# Redesigning a minibinder against a fungal dUTPase

The target is a fungal deoxyuridine 5'-triphosphate nucleotidohydrolase (dUTPase).

Target sequence: MSATTTSTTATQSSKLLIKRLSEFAQLPTRGSAHAAGYDLYCARDNVIPAQGKALVDTDLSLAIPEGHYGRVAPRSGLASKHHIDTGAGVIDSDYRGPLKVLLFNFSKEDYKVAQGDRIAQLIIERISTPDIMEVESLEESVRGANGFGSTGYK

Starting binder sequence: SEAERAVEEYERFVERAGPEDFYEIMGRFYDTYHRIAESGLSRREKRRLYRRLKRIVRRFARRHRRELSEEELLVLANGVELLDEAIEELMNQ

Predicted starting complex, target first:
């Protein structure tokens, strides 16, 4: 209805598009203009069992700009103080499912996560995915066997 | 020092450990990291201990890479990154 919007054209190369999947979702935020990542917030209370793991909801869906991917990375204070780390990996630019954060608890006590807590950070990274070209040799047909740093051509 | 002994004890534990000990390996990793960080050692000594801890974790990951899950391997890599960040911070001080 009214919240539409956004064009799916052209990837919106300068914007990270986000849909909140519930009223409990909080938009990612950056701590400063130079922060590498966006804080991700827990959407509902959870408990990460001692010596275990839990999948924590953000209630967000993302459209990461084309030519990029998302990486869910730990918050260093959470890791160093509470032994909580993330096991989540790469989020491709065409993934539209709910973003969840896998958290491991390496302490001997259950760790409570409350709605609104910052649980991880999202880093958006540019990538290049060039076509693959198989060749018979690398640099040897141009540099010869002189080793790296040699300029054996021309 | 107490931090140096913690690293030595961690190394001995990890040498005997297997993939089924993953949670204890990481719990002891963070405890050891914390002991180095809170120690009164010089920045150079702390960096040396962080590098030693990094080698221990990387060896465990390589030794067991076929038996550890993708998520567990990522956690180990995050631990290495934590150590690299700590080393860099000490160099910039």
């Amino acid at each position: 209805m009214s919240a539409t919007t956004t064009s799916t054209t052209a990837t919106q190369s300068s914007k990270l598009l986000i849909k909140r999947l519930s009223e409990f979702a909080q938009l990612p935020t950056r701590g400063s203009a130079h922060a590498a990542g966006y804080d991700l917030y827990c959407a509902r209370d959870n408990v990460i069992p001692a010596q275990g793991k839990a999948l924590v909801d953000t209630d967000l869906s993302l459209a990461i700009p084309e030519g990029h991917y998302g990486r869910v990375a730990p918050r260093s204070g959470l890791a160093s103080k509470h032994h909580i780390d993330t096991g989540a990996g790469v989020i491709d630019s065409d993934y539209r499912g709910p973003l969840k954060v896998l958290l491991f608890n390496f302490s001997k006590e259950d760790y409570k996560v409350a709605q609104g807590d910052r649980i991880a950070q999202l880093i958006i990274e540019r990538i290049s995915t060039p076509d693959i070209m198989e060749v018979e040799s690398l640099e040897e047909s141009v540099r010869g066997a002189n080793g790296f740093g040699s300029t054996g051509y021309k | 020092s107490e931090a140096e002994r913690a690293v030595e004890e961690y190394e001995r534990f990890v040498e005997r450990a297997g993939p089924e000990d993953f949670y204890e390996i990481m719990g002891r990793f963070y405890d050891t990291y914390h002991r180095i960080a809170e120690s009164g050692l010089s920045r150079r000594e702390k960096r040396r201990l962080y590098r030693r801890l990094k080698r221990i974790v990387r060896r465990f990951a390589r030794r067991h890479r076929r038996e550890l899950s993708e998520e567990e391997l990522l956690v180990l890599a995050n631990g290495v990154e934590l150590l690299d960040e700590a080393i860099e911070e000490l160099m910039n001080q």

All structures and effects here are computed rather than measured, with each outcome resting on how a structure prediction model rates the interface.

## Variant 1: positions 23, 26 and 74

The starting binder is the first template, the design a variant must beat. Swapping its tyrosine 23 to asparagine, methionine 26 to alanine and leucine 74 to tryptophan gives a predicted loss.

In the template, Tyr23 and Met26 both lean on target Phe106, while Leu74 lies against target Gly87 and Ala88. The variant cannot be placed reliably on the target. Smaller side chains may uncover Phe106, or tryptophan may crowd its neighbours.

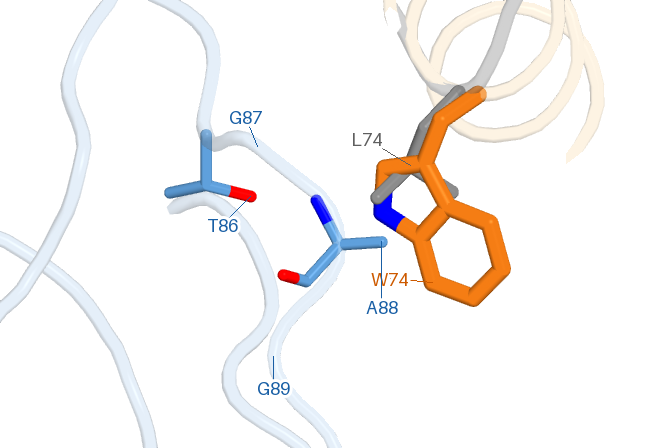
Leucine 74 to tryptophan, with the old side chain in gray, the new one in orange and target Thr86, Gly87, Ala88 and Gly89 in blue. Dashes in these pictures mark polar contacts in a single prediction; the discussion ignores those that don't recur across predictions.

## Variant 2: positions 30 and 71

Changing tyrosine 30 to leucine and glutamate 71 to leucine also brings a predicted loss.

The template's Tyr30 touches target Ala79, His83 and Phe106 and hydrogen bonds to Asp85. Its Glu71 rests on target Leu102 and Phe104. Leucine supplies neither a ring nor a polar group, but without a dependable model of the complex, the cause stays open.

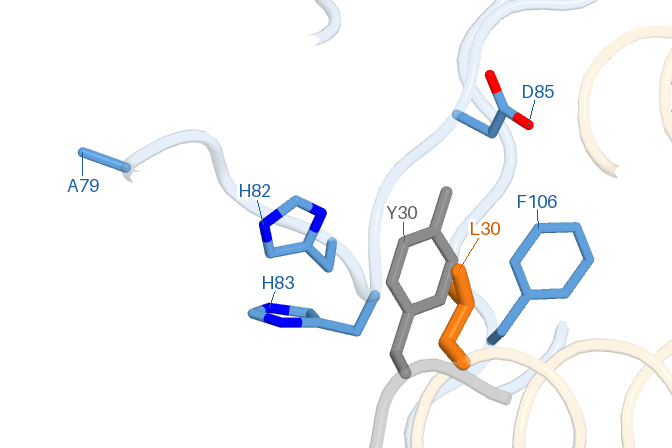
Tyrosine 30 to leucine, beside target Ala79, His83, Asp85 and Phe106.

## Variant 3: positions 30 and 74

With tyrosine 30 to tryptophan and leucine 74 to alanine, the prediction is essentially unchanged, and the template stays.

Trp30 keeps target Ala79 and His83, gives up Asp85 and Phe106, and reaches Ser80, as does binder Tyr33. Ala74 retains target Gly87 but loses Ala88. The new contacts may offset the missing ones.

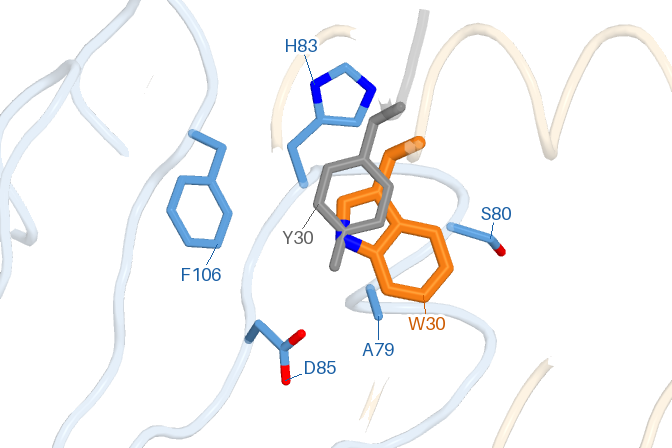
Tyrosine 30 to tryptophan, near target Ala79, Ser80 and His83.

## Variant 4: position 22

A single swap, phenylalanine 22 to tyrosine, produces a predicted loss.

Binder Phe22 nestles against target Phe104 and Phe106. Tyrosine adds only a hydroxyl, yet no trustworthy arrangement of the complex emerges. This hydrophobic spot may lack the room or the hydrogen bond partner that a hydroxyl needs.

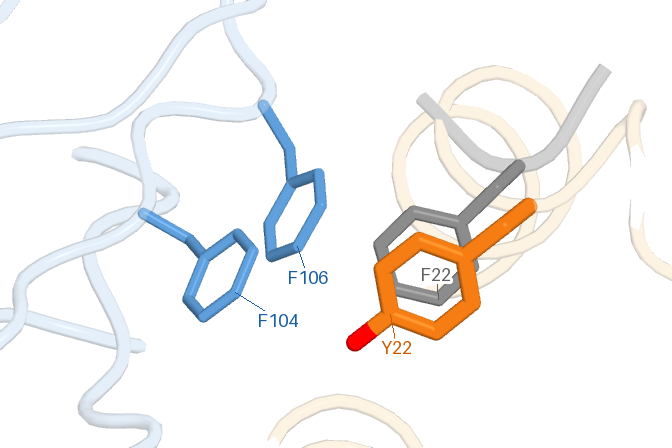
Phenylalanine 22 to tyrosine, with target Phe104 and Phe106.

## Variant 5: positions 74 and 75

Leucine 74 to valine and valine 75 to alanine together yield a predicted gain, making this the new template.

Val74 keeps target Gly87 and releases Ala88. Ala75 still meets target Phe104 and Phe106 but no longer Asp85, and binder Asn78 adds a hydrogen bond to target Thr86. Less bulk may let this helix settle more comfortably, although neither swap is tested alone.

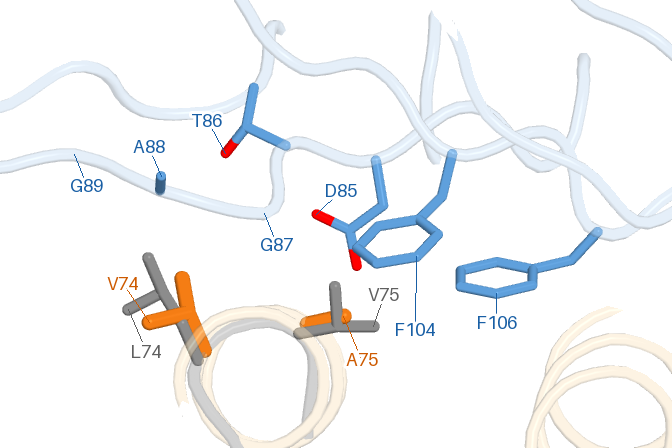
Valine 75 to alanine and leucine 74 to valine, near target Asp85, Gly87, Phe104 and Phe106.

## Variant 6: positions 72 and 82

Swapping glutamate 72 to lysine and leucine 82 to valine leaves the prediction about level, so neither is kept.

Binder residue 72 only grazes target Phe104 in either form. Val82 brushes target Pro74 and Ala79, where Leu82 has no consistent contact, and binder Asn78 stops packing against target Asp85. Both swapped positions appear peripheral in this template.

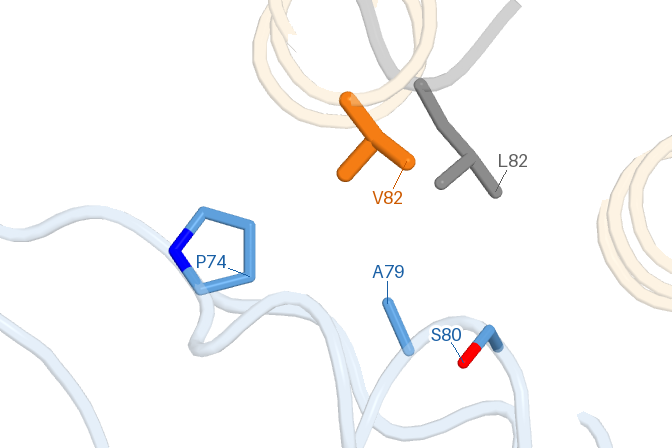
Leucine 82 to valine, beside target Pro74, Ala79 and Ser80.

## Variant 7: positions 23 and 24

Tyrosine 23 to histidine, paired with glutamate 24 to glutamine, causes a large predicted loss.

The template's Tyr23 spans target Gln51, Gly52, Phe104 and Phe106, whereas its Glu24 merely skims Gln51. The variant has no reliable placement. Histidine's smaller, more polar ring is the likelier cause, consistent with the loss in variant 1, which puts asparagine here.

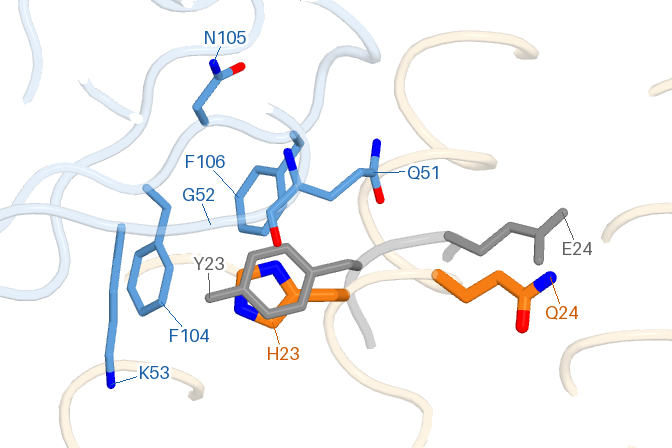
Tyrosine 23 to histidine and glutamate 24 to glutamine, near target Gln51, Gly52, Phe104 and Phe106.

## Variant 8: position 81

Changing glutamate 81 to tryptophan delivers a predicted gain, and the swap joins the template.

Glu81 has no lasting contact, but Trp81 reaches target Ala73, Pro74 and Ile123. Its broad ring probably buries hydrophobic surface that glutamate leaves unused. Other contacts shift too: binder Leu82 now meets target Pro74 and Ser76, and binder Tyr30 packs against target Asp85. Binder Asn78 lets go of Asp85, and binder Glu71 leaves target Gly87.

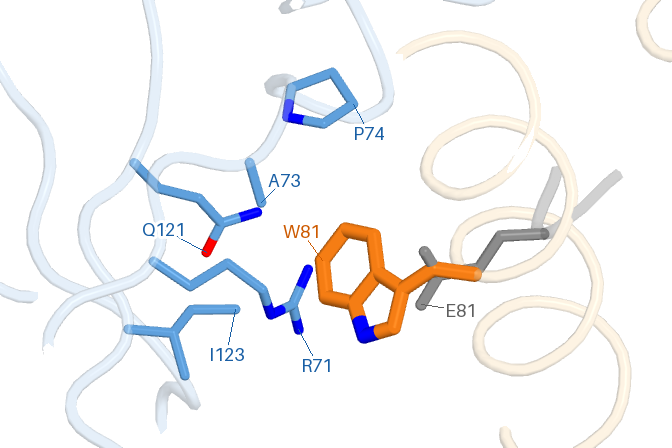
Glutamate 81 to tryptophan, with target Arg71, Ala73, Pro74 and Ile123.

## Variant 9: positions 74 and 75

For valine 74 to leucine plus alanine 75 to asparagine, the result is a large predicted loss.

Leu74 regains target Ala88, and binder Asn78 recovers its bond to target Asp85. However, Asn75 sets a polar amide against target Phe104 and Phe106, while binder Phe22 and Tyr23 both lose Phe104. The larger residue at 75 plausibly disrupts this aromatic cluster.

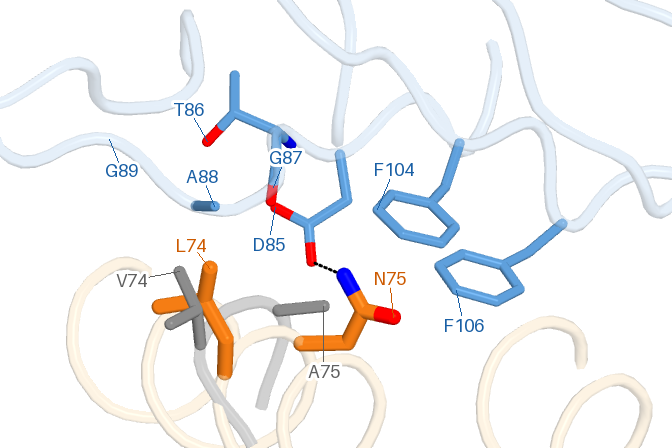
Alanine 75 to asparagine and valine 74 to leucine, near target Gly87, Ala88, Phe104 and Phe106.

## Variant 10: positions 30, 34 and 74

This variant combines tyrosine 30 to phenylalanine, histidine 34 to asparagine and valine 74 to leucine. It shows a predicted gain, and all three swaps carry forward.

Phe30 preserves tyrosine's packing without the hydrogen bond to target Asp85. Asn34 bonds to the backbone of target Ser80, a residue His34 hardly reaches. Leu74 stretches across target Gly87, Ala88 and Gly89. Elsewhere, binder Trp81 adds target Arg71, while binder Tyr33 and Ala75 lose target Ser80 and Phe106, respectively. The credit cannot be divided, but leucine's presence here strengthens the suspicion of Asn75 in variant 9.

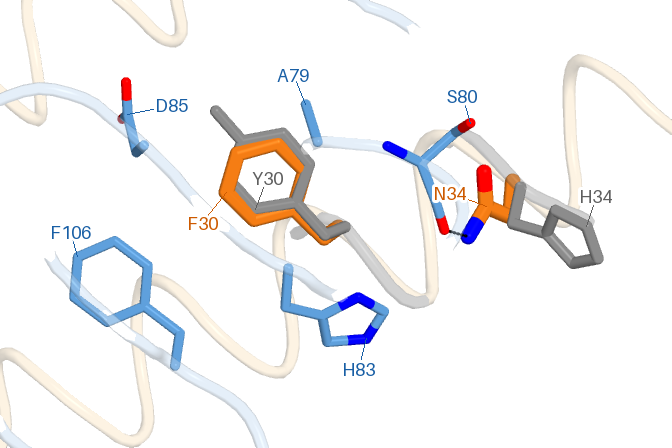
Tyrosine 30 to phenylalanine and histidine 34 to asparagine, beside target Ser80, His83 and Asp85.

## Variant 11: positions 26 and 78

Methionine 26 to valine and asparagine 78 to isoleucine lead to a large predicted loss.

In the template, Met26 covers target Phe106, and Asn78 hydrogen bonds to both the backbone and side chain of target Thr86. Isoleucine's side chain cannot form such bonds, and valine has less reach than methionine. Either could matter, since the variant's placement is too uncertain to inspect.

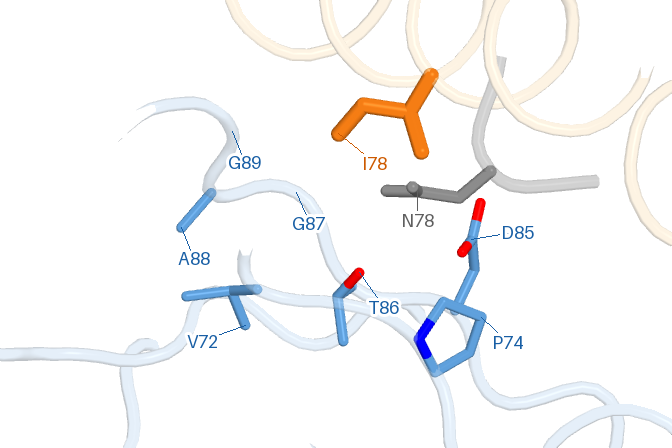
Asparagine 78 to isoleucine, near target Pro74, Asp85 and Thr86.

## Variant 12: positions 34 and 81

Swapping asparagine 34 to leucine and tryptophan 81 to leucine results in a large predicted loss.

Leu34 forfeits the bond to target Ser80, although binder Tyr33 regains contact there. Leu81 only brushes target Arg71 and abandons Ala73, Pro74 and Ile123. Hydrophobic character alone seems a poor substitute for the amide's bonding and the ring's reach.

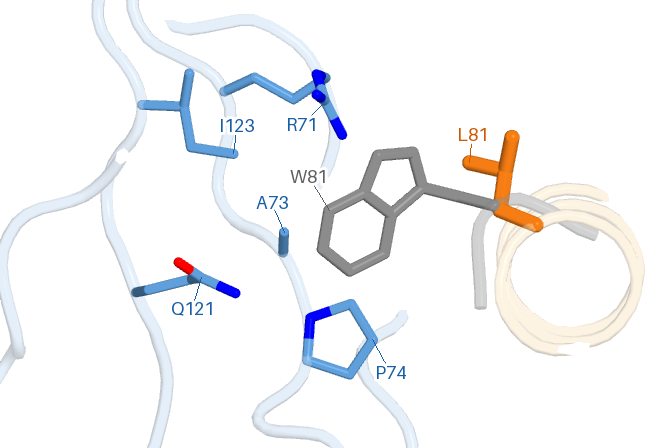
Tryptophan 81 to leucine, with target Arg71, Ala73, Pro74 and Ile123.

## Variant 13: positions 34 and 81 again

Asparagine 34 to histidine and tryptophan 81 to glutamate restore two starting residues, at a large predicted loss.

His34 now maintains the bond to target Ser80, which points to position 81 as the cause. Glu81 forms a salt bridge with target Arg71, but the ring's packing disappears, and binder Leu74 and Leu82 lose target Gly89 and Pro74, respectively. The charge pair apparently cannot repay that packing, in agreement with variant 8.

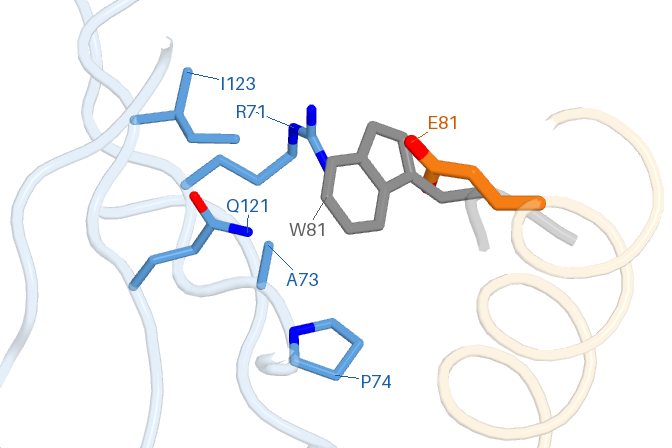
Tryptophan 81 to glutamate, beside target Arg71, Ala73, Pro74 and Ile123.

## Variant 14: positions 23, 71 and 74

Three swaps, tyrosine 23 to phenylalanine, glutamate 71 to glutamine and leucine 74 to isoleucine, add up to a predicted loss.

Phe23 and Gln71 keep their predecessors' packing, and Gln71 even hydrogen bonds to target Lys53. Ile74 drops target Gly89. These modest differences do not clearly explain the result.

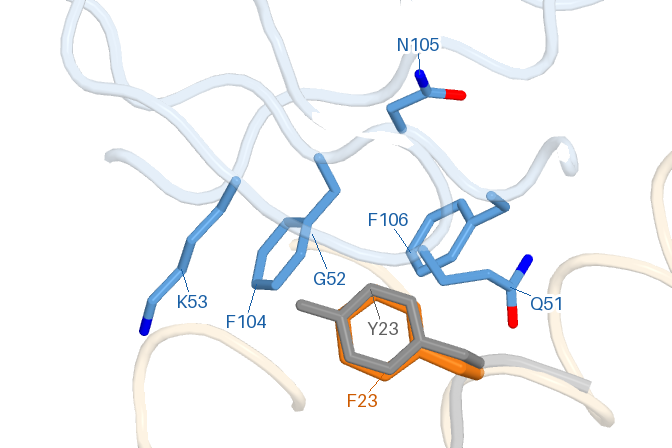
Tyrosine 23 to phenylalanine, near target Gln51, Gly52, Phe104 and Phe106.

## Variant 15: positions 72 and 80

Changing glutamate 72 to methionine and valine 80 to alanine gives a predicted gain, and both enter the template.

In the preceding template, Glu72 has come to rest on target Phe104. Met72 keeps that contact with an uncharged, flexible chain that may suit an aromatic ring better than glutamate or the lysine of variant 6. Binder residue 80 has no persistent target contact in either form, though an indirect contribution remains possible.

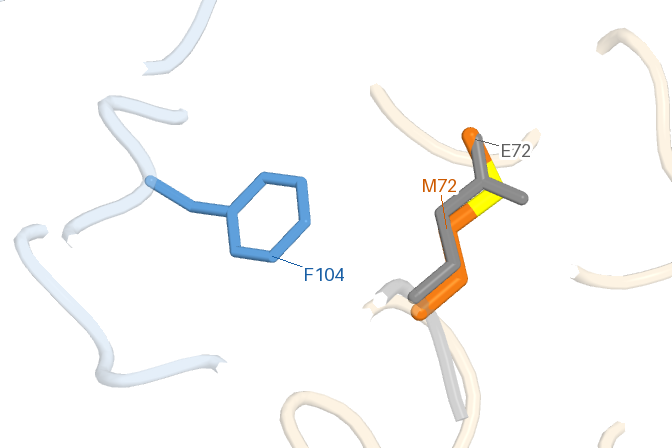
Glutamate 72 to methionine, next to target Phe104.

## Variant 16: positions 71 and 78

When glutamate 71 to tryptophan accompanies asparagine 78 to valine, a large predicted loss follows.

The template's Glu71 forms a salt bridge with target Lys53 and touches Gly87, Leu102 and Phe104, while its Asn78 bonds to target Thr86. The swaps remove both charge and amide, and no convincing complex is modelled. As in variant 11, lost polar anchoring is a reasonable but unisolated explanation.

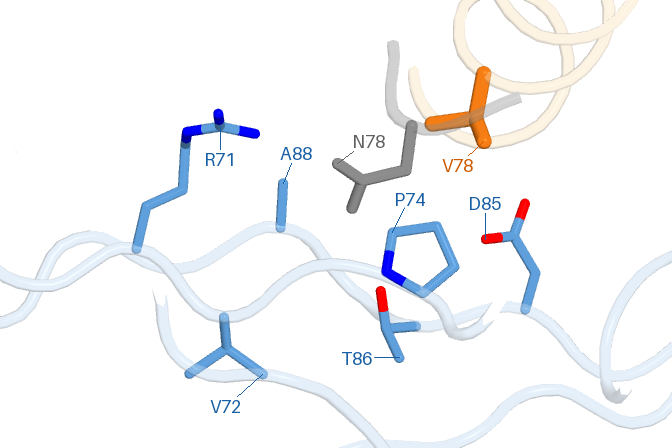
Asparagine 78 to valine, with target Pro74, Asp85 and Thr86.

## Variant 17: positions 75, 79 and 81

Alanine 75 to methionine, glycine 79 to alanine and tryptophan 81 to glutamate jointly incur a large predicted loss.

In the template, Ala75 touches target Phe104 and Gly79 just reaches target Asp85, so added bulk could crowd either site. The variant cannot be positioned with confidence, and removing Trp81 might account for much of the loss by itself.

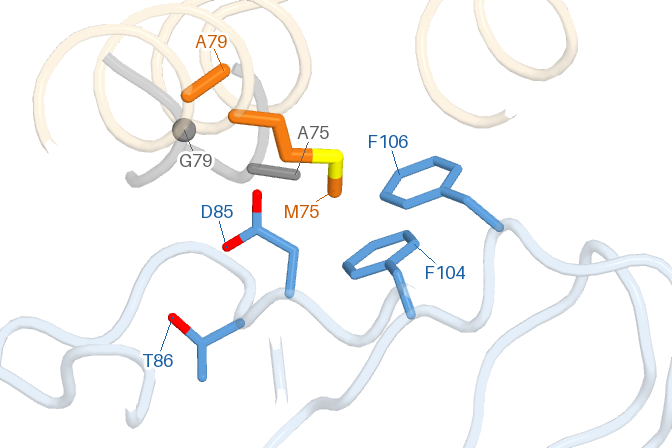
Alanine 75 to methionine and glycine 79 to alanine, near target Asp85, Thr86, Phe104 and Phe106.

## What the target wants from a binder

The best design is variant 15, a large predicted gain over the start, with a confidently modelled interface. Its new residues are Phe30, Asn34, Met72, Ala75, Ala80 and Trp81.

Final binder sequence: SEAERAVEEYERFVERAGPEDFYEIMGRFFDTYNRIAESGLSRREKRRLYRRLKRIVRRFARRHRRELSEEMLLALANGAWLLDEAIEELMNQ

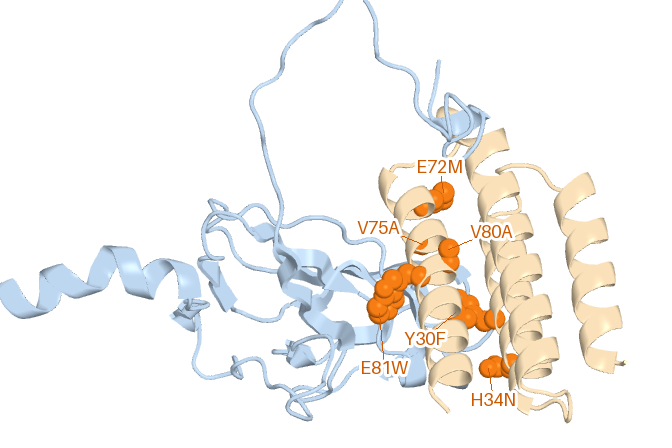
The final complex, with the target in pale blue, the binder in pale orange and side chains that differ from the start as orange spheres.

The predictions favor a binder whose second and fourth helices surround target Phe104 and Phe106 with largely hydrophobic side chains: rings at Phe22, Tyr23 and Phe30, flexible methionines at 26 and 72, and a small alanine at 75. Leucine at 74 covers the target loop from Gly87 to Gly89. The best isolated evidence supports tryptophan at 81, which spans target Arg71, Ala73, Pro74 and Ile123.

Around this packing, the predictions favor polar side chains with specific partners: binder Asn78 with target Thr86, Asn34 with the backbone of target Ser80, and Glu71 with target Lys53. Binder Asp31 also bonds to target His83, although no variant tests it.

They disfavor a hydroxyl on the ring at 22, smaller polar residues at 23, bulkier residues at 75, branched hydrophobic residues at 78, and leucine or glutamate at 81. Apart from tyrosine at 22 and glutamate at 81, these warnings come from combined swaps and are correspondingly less certain.